# Mutations in a minibinder against an EFTu-like domain

The target was a translation elongation factor EFTu-like domain-containing protein.

Target sequence: MYSIIYNAINEVKDAMEGMLAPTVQEVVVANAEVRIVFNITKVGTIAGCMVTDGSFTRRTRVRVVRDGIVVHTGEIQDLKRFKDDVSEVRQGYECGISIKNFNELQEGDNIEGFEEKEIKRTL

Starting binder sequence: MSPDERRLRAAIERLVRAAVEAALSGEVDEREMRASVRVARAAGVPPELEGILFATSVWIVEADPDDTVDEVVEKFADKVEGRVRRRARR

The two are predicted to dock like this:
Amino acid sequence: MYSIIYNAINEVKDAMEGMLAPTVQEVVVANAEVRIVFNITKVGTIAGCMVTDGSFTRRTRVRVVRDGIVVHTGEIQDLKRFKDDVSEVRQGYECGISIKNFNELQEGDNIEGFEEKEIKRTL
Amino acid sequence: MSPDERRLRAAIERLVRAAVEAALSGEVDEREMRASVRVARAAGVPPELEGILFATSVWIVEADPDDTVDEVVEKFADKVEGRVRRRARR
């Protein structure tokens, strides 16, 4: 008797929770310092970076931070290391980063990688 | 140009050429890479710029397909030298 009632209550609760809009939080997962900038006519701006914290993938979303201010939020266009088949660049490694539709990267900028994490609302 | 400035520039050009030639061939000549890195460090090039040049070399070369190797080397050696001099002034 109890288990049938508890199962029904839990099934309704699960269905109601699935109907709630998720709360989205941003979690910082990586940082890279722009050490040199290459401006290339057909490509745009390539940032020569050192990854200082966490790790980047090509799917990592990014913010460009300059003097403590976010000057751009966007997506990585390309993430490259010479002769590197890995999909990820970890802290302590150099890489090239280009950002979709943003060609104003400067030496000393910080590229902050973040993920959006859905937080399930509960009743 | 002073003898130190000539040595710095030559070291940078050698390093950039090693990175560009690695990008063109698809393989790093490890002996030349080690030699160019050693000379660059002795001339005052920060180690992070060495790794960055090799990490970005394929991208740099592919972006300027009409330039000769010497033209690419000159252009990117200018960038690296400028960065080294800005760092030295801090």

Every structure and binding effect described here was predicted by computation, not measured.

Step 1. The binder received glutamine in place of Glu48, which had formed a salt bridge with target Arg35. The substitution reduced predicted affinity, and the starting design remained the current lead. Gln48 still lay against the arginine, suggesting that a negative charge nearby was worth more than contact alone.

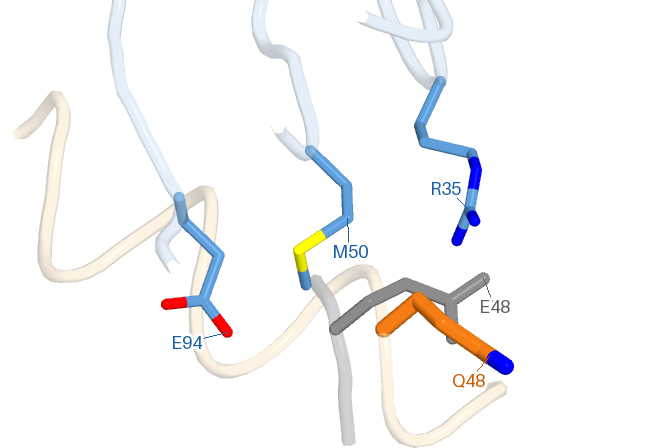
Glutamine in place of Glu48 near target Arg35, Met50 and Glu94, with the old side chain gray, the new one orange and the target's residues blue. Throughout, dashed lines are the polar contacts of just the one model drawn; the text goes by what most predictions agree on, which may be fewer bonds.

Step 2. Aspartate went in place of Ala55 and valine in place of Lys79. Ala55 had touched target Glu94 and shared a backbone hydrogen bond with target Phe82; Lys79 had bonded to the backbone of target Val37. The prediction read as a large loss in affinity. No reliable bound arrangement emerged, though a carboxylate forced beside target Glu94 was a plausible cause.

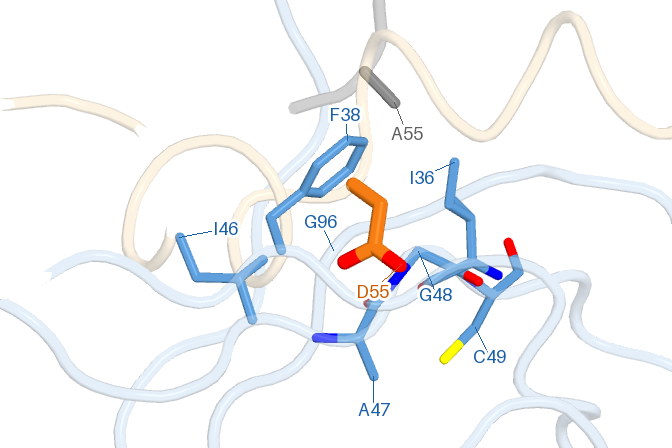
Aspartate in place of Ala55, laid onto the earlier design's pose, with target Phe38, Ile46 and Gly96.

Step 3. Valine was tried in place of Ile52, which had rested on target Arg35, Gly48, Cys49 and Glu94. Judged against the current lead, it conferred greatly improved predicted binding and was carried forward. Val52 kept those contacts and added target Ile36, while binder Glu48 traded its salt bridge for a backbone hydrogen bond with target Arg35. The shorter side chain probably let the binder's third helix settle better against the target's strands.

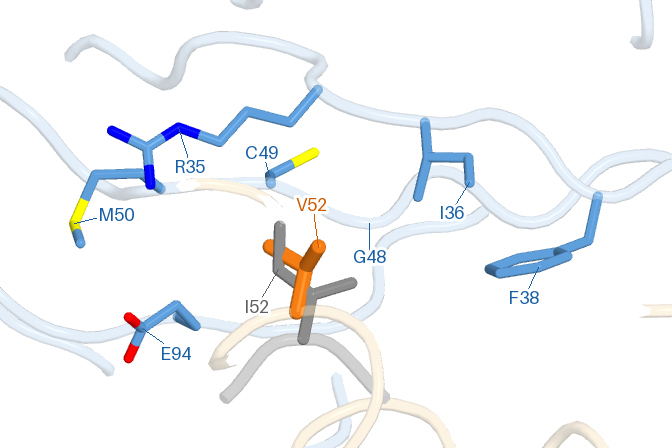
Valine in place of Ile52 among target Arg35, Ile36, Gly48, Cys49 and Glu94.

Step 4. This step put valine in place of Ala55, beside target Phe82, Glu94 and Cys95, and isoleucine in place of Val80, which had touched target Ile36. Following these mutations, the modelled complex was far less stable. Val55 kept only target Cys95, losing the backbone bond, and Ile80 made no lasting contact. A branched side chain may have crowded position 55, although neither mutation was tested alone.

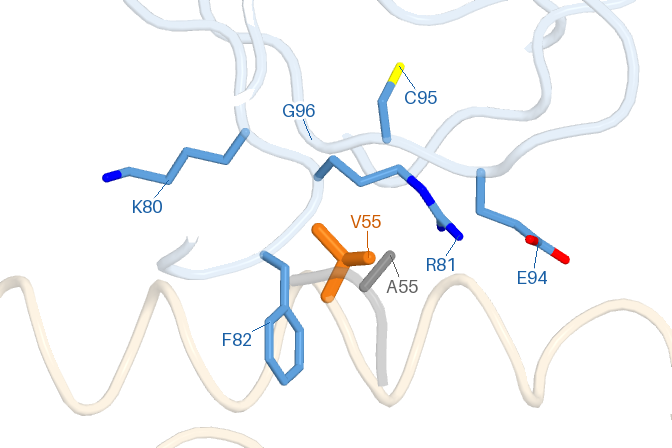
Valine in place of Ala55 near target Phe82, Glu94 and Cys95.

Step 5. Methionine went in place of Val28, a loop residue touching target Phe82, and tryptophan in place of Glu48, beside target Arg35. The result was a predicted regression from the current lead. Both new residues kept the old contacts, which therefore explained little; removing the negative charge near the arginine may again have mattered.

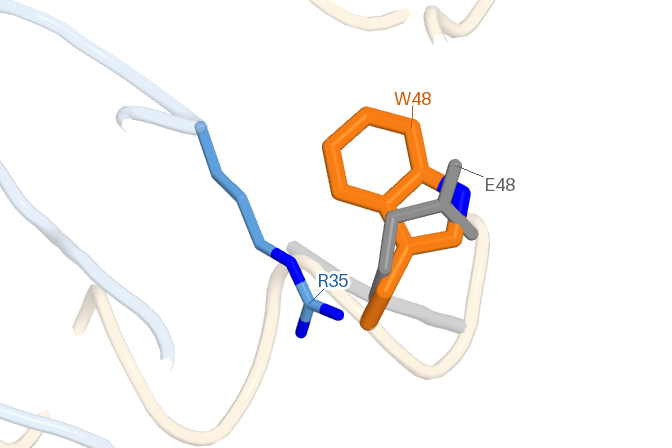
Tryptophan in place of Glu48 beside target Arg35.

Step 6. The binder took valine in place of Ala22, which had touched target Phe82, and lysine in place of Arg83, which had bonded to the backbone of target Arg35 and paired with target Glu107. This variant was predicted to be a much weaker binder. The lysine preserved both interactions, whereas Val22 and binder Val28 lost touch with target Phe82. Disturbed packing around that ring seemed the likelier cause.

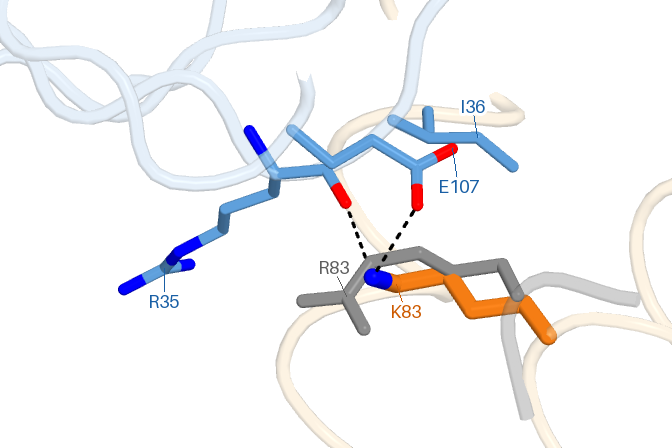
Lysine in place of Arg83 near target Arg35, Ile36 and Glu107.

Step 7. Methionine went in place of Trp59 and threonine in place of Lys79. Trp59 had covered target Ile46, Asp78, Lys80 and Gly96 through Ser98; Lys79 had lain along target Ile36 through Phe38 and paired with target Glu107. The substitutions enhanced predicted affinity, and both were kept. Met59 gave up target Ile97 and Ser98, and Thr79 touched target Ile36 and Phe38 without the lysine's polar bonds. These reduced contacts did not explain the gain, though flexible methionine may have fitted with less strain.

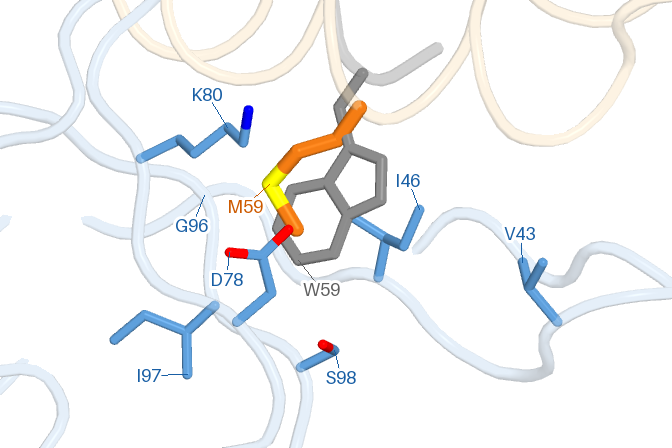
Methionine in place of Trp59 near target Ile46, Asp78, Lys80 and Gly96.

Step 8. The fourth helix received phenylalanine in place of Val80, on target Ile36, and isoleucine in place of Arg83, the partner of target Arg35 and Glu107. The computed reading was a loss in affinity. Both new residues touched target Ile36, but isoleucine could supply neither the arginine's hydrogen bond nor its salt bridge, which probably contributed. Binder Asp66 also lost a salt bridge with target Lys42.

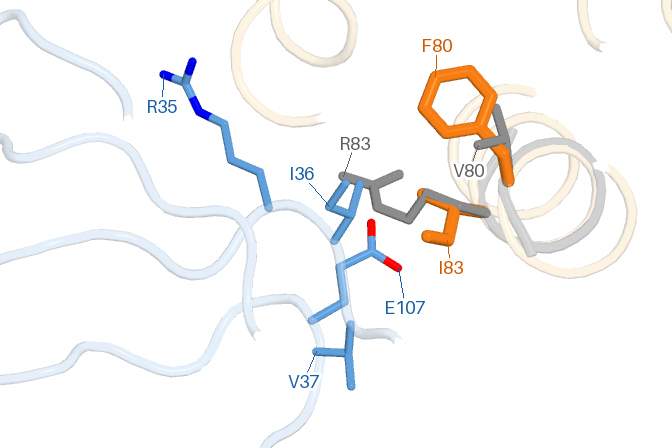
Isoleucine in place of Arg83 and phenylalanine in place of Val80, with target Arg35, Ile36 and Glu107.

Step 9. Leucine went in place of Phe54, which had grazed target Phe82, and glycine in place of Val58, which had touched target Phe82 and Lys83. Against the current lead, the pair conferred essentially no change in predicted binding and was not kept. Leu54 leaned on target Phe82 and Gly58 bonded to its backbone, perhaps offsetting the lost valine contacts.

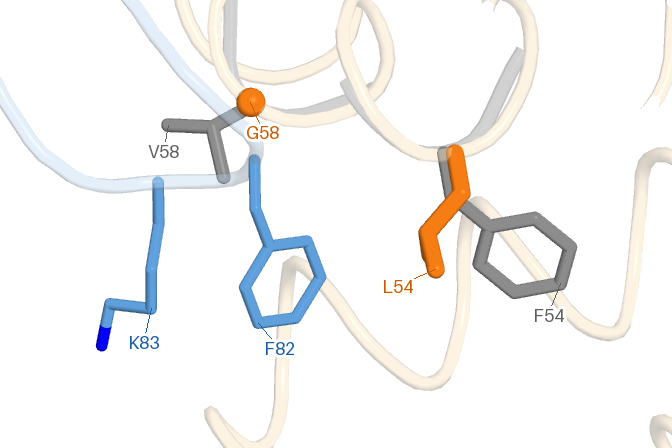
Glycine in place of Val58 and leucine in place of Phe54, with target Phe82 and Lys83.

Step 10. Tyrosine went in place of Asp64, a loop residue with no regular partner, and serine in place of Arg83, which had engaged target Arg35, Ile36 and Glu107. Afterward the modelled complex was more stable, and this variant became the current lead. Tyr64 reached target Ile40, Ser83 touched target Ile36 and hydrogen-bonded to target Glu107, and binder Arg87 took over the bond to the backbone of target Arg35. The pair probably added nonpolar contact while keeping polar partners satisfied.

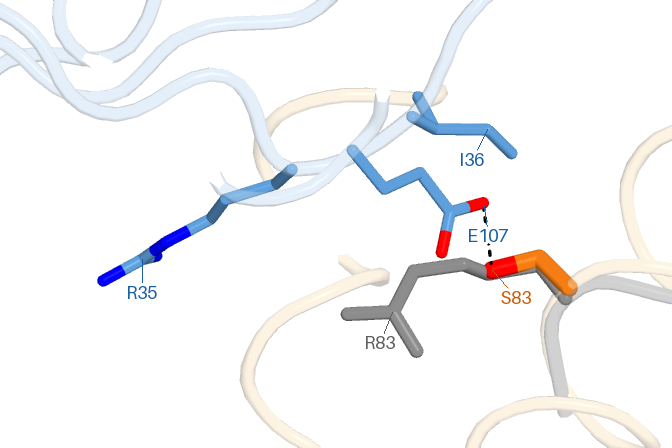
Serine in place of Arg83 near target Arg35, Ile36 and Glu107.

Step 11. The binder received methionine in place of Ala19, which had made no lasting contact, and phenylalanine in place of Val58, against target Phe82 and Lys83. The variant was predicted to be a stronger binder, and both mutations were retained. Phe58 held the same partners, binder Ala23 now engaged both, and Met19 only brushed the target's ring. Fuller enclosure of that aromatic side chain was a likely reason.

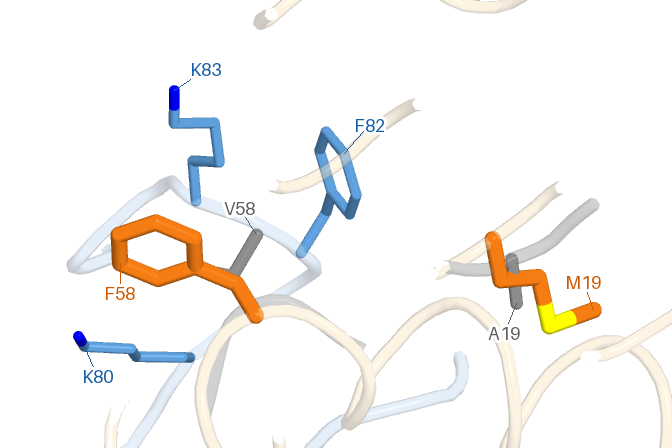
Phenylalanine in place of Val58 and methionine in place of Ala19, with target Lys80, Phe82 and Lys83.

Step 12. Proline went in place of Phe54, by now resting on target Phe82, and threonine in place of Ala63, on target Ile40 and Val43. The substitutions sharply reduced predicted affinity. Both positions kept their partners, but binder Ala23 lost target Phe82 and Lys83. Proline lacks the amide hydrogen that a helix needs and may have distorted the third helix.

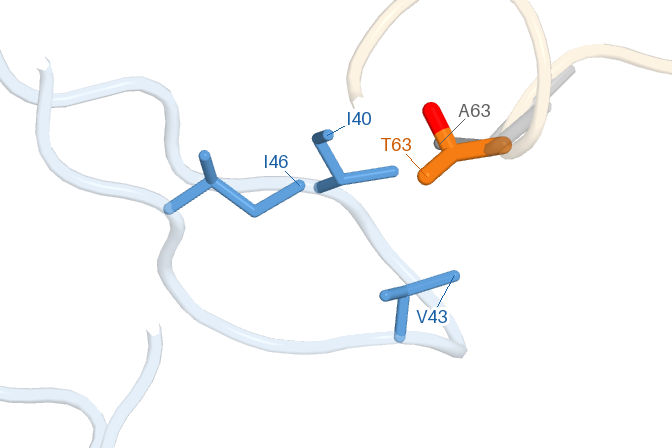
Threonine in place of Ala63 near target Ile40, Val43 and Ile46.

Step 13. This step put tryptophan in place of Phe54, on target Phe82, and histidine in place of Ser57, which had skimmed the same ring. The prediction pointed to a loss in affinity. Trp54 stayed on the ring, His57 found no regular partner, and binder Ala23 again lost its contacts. The added bulk may have displaced the first helix.

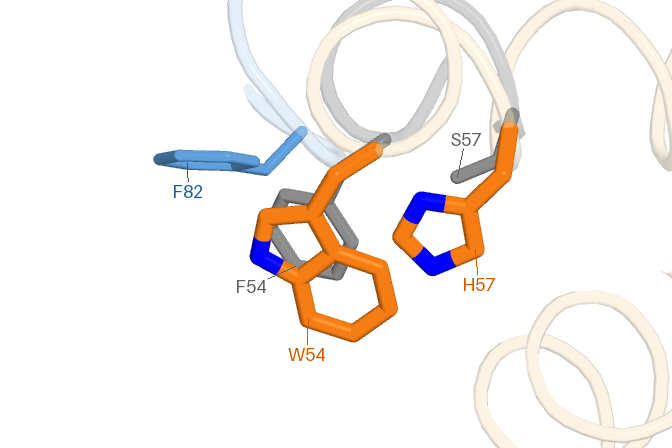
Tryptophan in place of Phe54 and histidine in place of Ser57, with target Phe82.

Step 14. Tyrosine went in place of Ser57 and tryptophan in place of Val80; the old residues had only grazed target Phe82 and Ile36, respectively. Judged against the current lead, the pair conferred greatly diminished predicted binding. Neither ring gained a firm contact, and binder Ala23 and Phe54 both left target Phe82. The large side chains possibly disrupted packing among the binder's own helices.

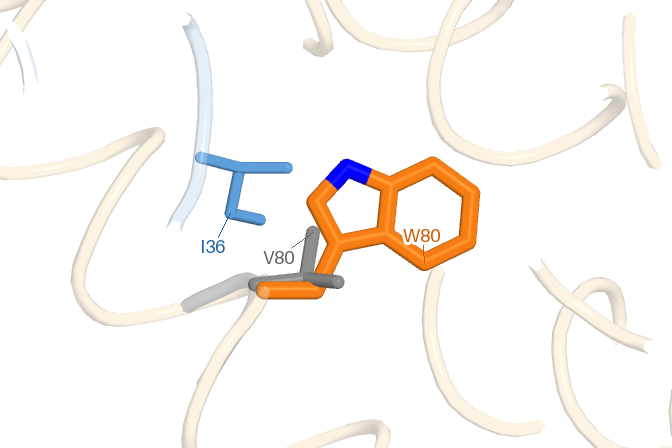
Tryptophan in place of Val80 beside target Ile36.

Step 15. The binder took glycine in place of Ala23 and arginine in place of Phe54. Both old residues had touched target Phe82, and Ala23 had made a backbone hydrogen bond with target Lys83. Following the mutations, the modelled complex was less stable. Both new residues scarcely reached the ring, and renewed contacts from binder Gly26 and Val28 apparently could not compensate for the lost nonpolar cover.

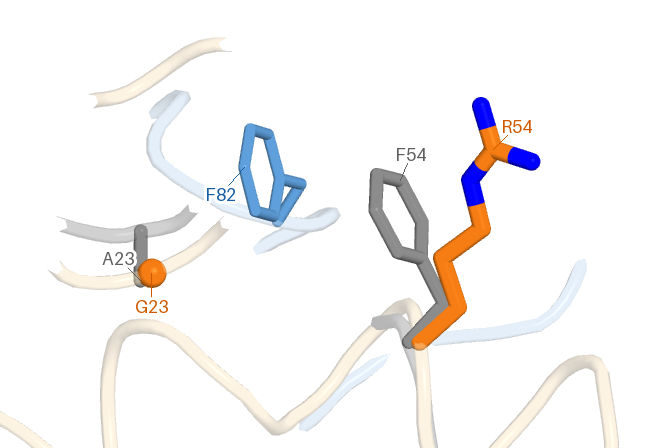
Glycine in place of Ala23 and arginine in place of Phe54, with target Phe82.

Step 16. Phenylalanine went in place of Thr56, which had lightly touched the strands around target Gly48 and Gly96, and aspartate in place of Met59, on target Ile46, Lys80 and Gly96. This was a large predicted regression from the current lead. Phe56 met target Phe38 and Ile46, and Asp59 formed a salt bridge with target Lys80, but binder Ala23 and Ala55 lost contacts. Crowding, or the cost of burying a charge, probably outweighed the new interactions.

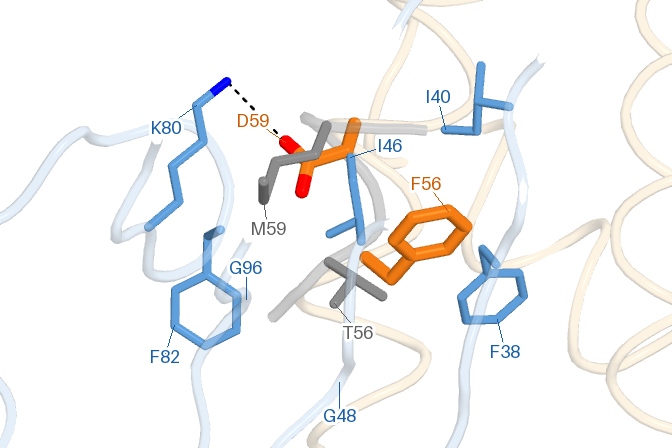
Phenylalanine in place of Thr56 and aspartate in place of Met59, with target Phe38, Ile46, Lys80 and Gly96.

Step 17. Glutamate went in place of Phe58, against target Phe82 and Lys83, and phenylalanine in place of Val80, at the edge of target Ile36. The variant was predicted to be a weaker binder. Glu58 gained a salt bridge and a hydrogen bond with target Lys83, and Phe80 rested on target Ile36, but binder Ala55 lost its backbone bond to target Phe82. The new ion pair may have been a poor exchange for that bond and the aromatic packing.

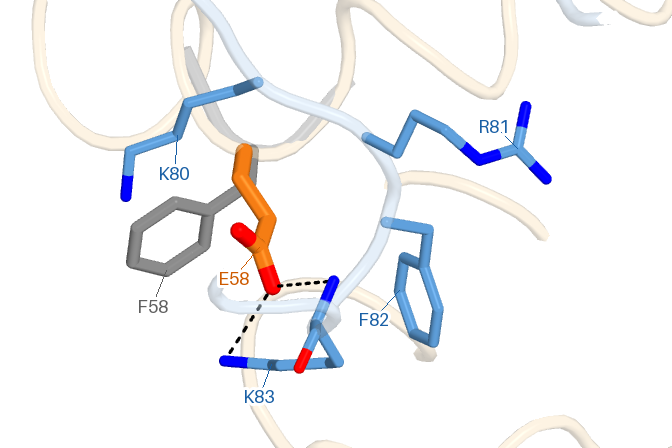
Glutamate in place of Phe58 near target Phe82 and Lys83.

Step 18. The binder received methionine in place of Ala55, backbone-bonded to target Phe82, and asparagine in place of Ser83, beside target Ile36 and Glu107. The substitutions reduced predicted affinity. Asn83 added a bond to the backbone of target Arg35, while Met55 reached target Arg81 but lost its own backbone bond. As in step 4, a larger residue at 55 probably held the backbones apart.

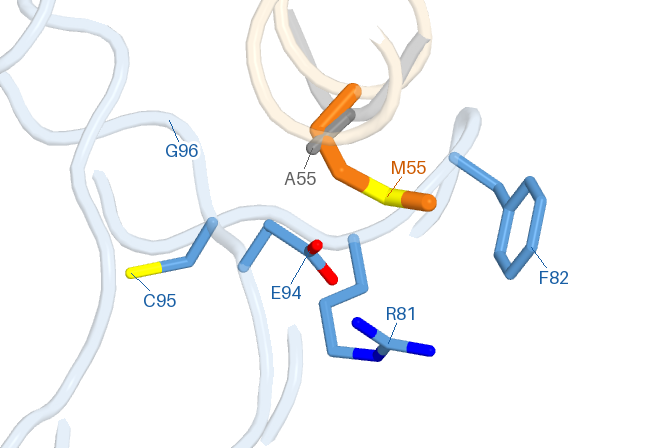
Methionine in place of Ala55 among target Arg81, Phe82, Glu94 and Cys95.

Step 19. Tryptophan went in place of Leu49, which had rested on target Arg35, and tyrosine in place of Glu62, which had formed a salt bridge with target Lys80. The computed reading was a loss in affinity. Trp49 only skimmed target Arg35 and Ile36, and Tyr62 found no lasting partner, so the rings seemingly removed two useful interactions and offered little in return.

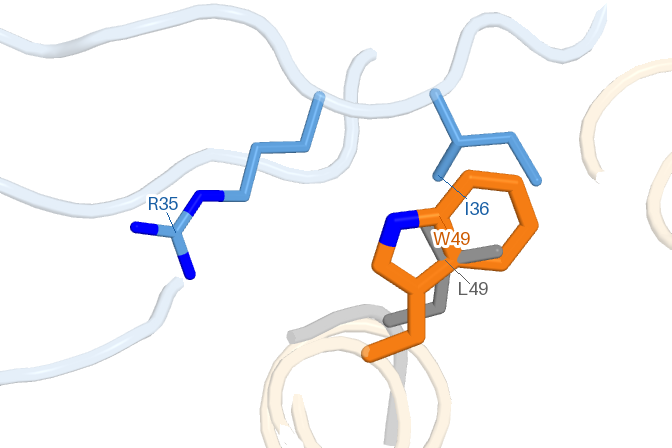
Tryptophan in place of Leu49 near target Arg35 and Ile36.

The best design overall came from step 11 and was predicted to bind far better than the start. It carried Met19, Val52, Phe58, Met59, Tyr64, Thr79 and Ser83.

Final binder sequence: MSPDERRLRAAIERLVRAMVEAALSGEVDEREMRASVRVARAAGVPPELEGVLFATSFMIVEAYPDDTVDEVVEKFADTVEGSVRRRARR

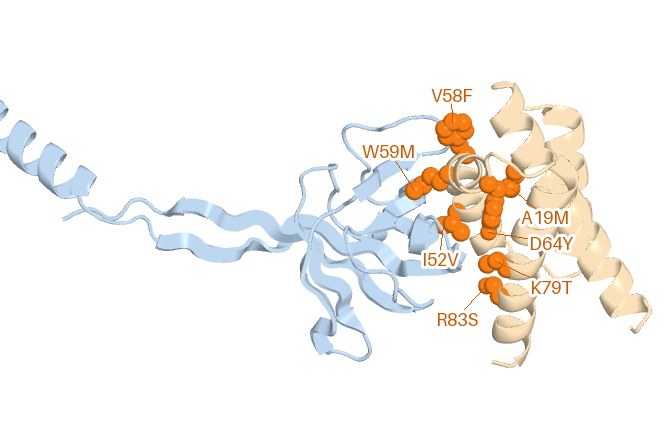
The whole final complex, with the target pale blue, the binder pale orange and the side chains that differ from the start as orange spheres.

The predictions favored a binder whose third helix lay close against the target's strands, with valine at 52, alanine at 55, compact threonine at 56 and methionine at 59. They favored nonpolar cover for target Phe82, supplied by binder Ala22, Ala23, Phe54 and Phe58. Binder Leu53, Ile60, Ala63, Tyr64, Phe76 and Thr79 covered the hydrophobic stretch of target Ile36, Phe38 and Ile40. Around these patches, the preferred design kept glutamates at 48 and 62 near target Arg35 and Lys80, and hydrogen-bond donors at 83, 86 and 87 for target Glu107 and the backbone of target Arg35.

The predictions disfavored variants with larger residues at binder positions 22, 55, 56, 57 or 80, proline at 54, or a charge at 54, 58 or 59. Most of those mutations came in pairs, so their individual effects remained inferences. On this target, close fit and an intact backbone bond to its Phe82 appeared to matter more than added bulk or new salt bridges.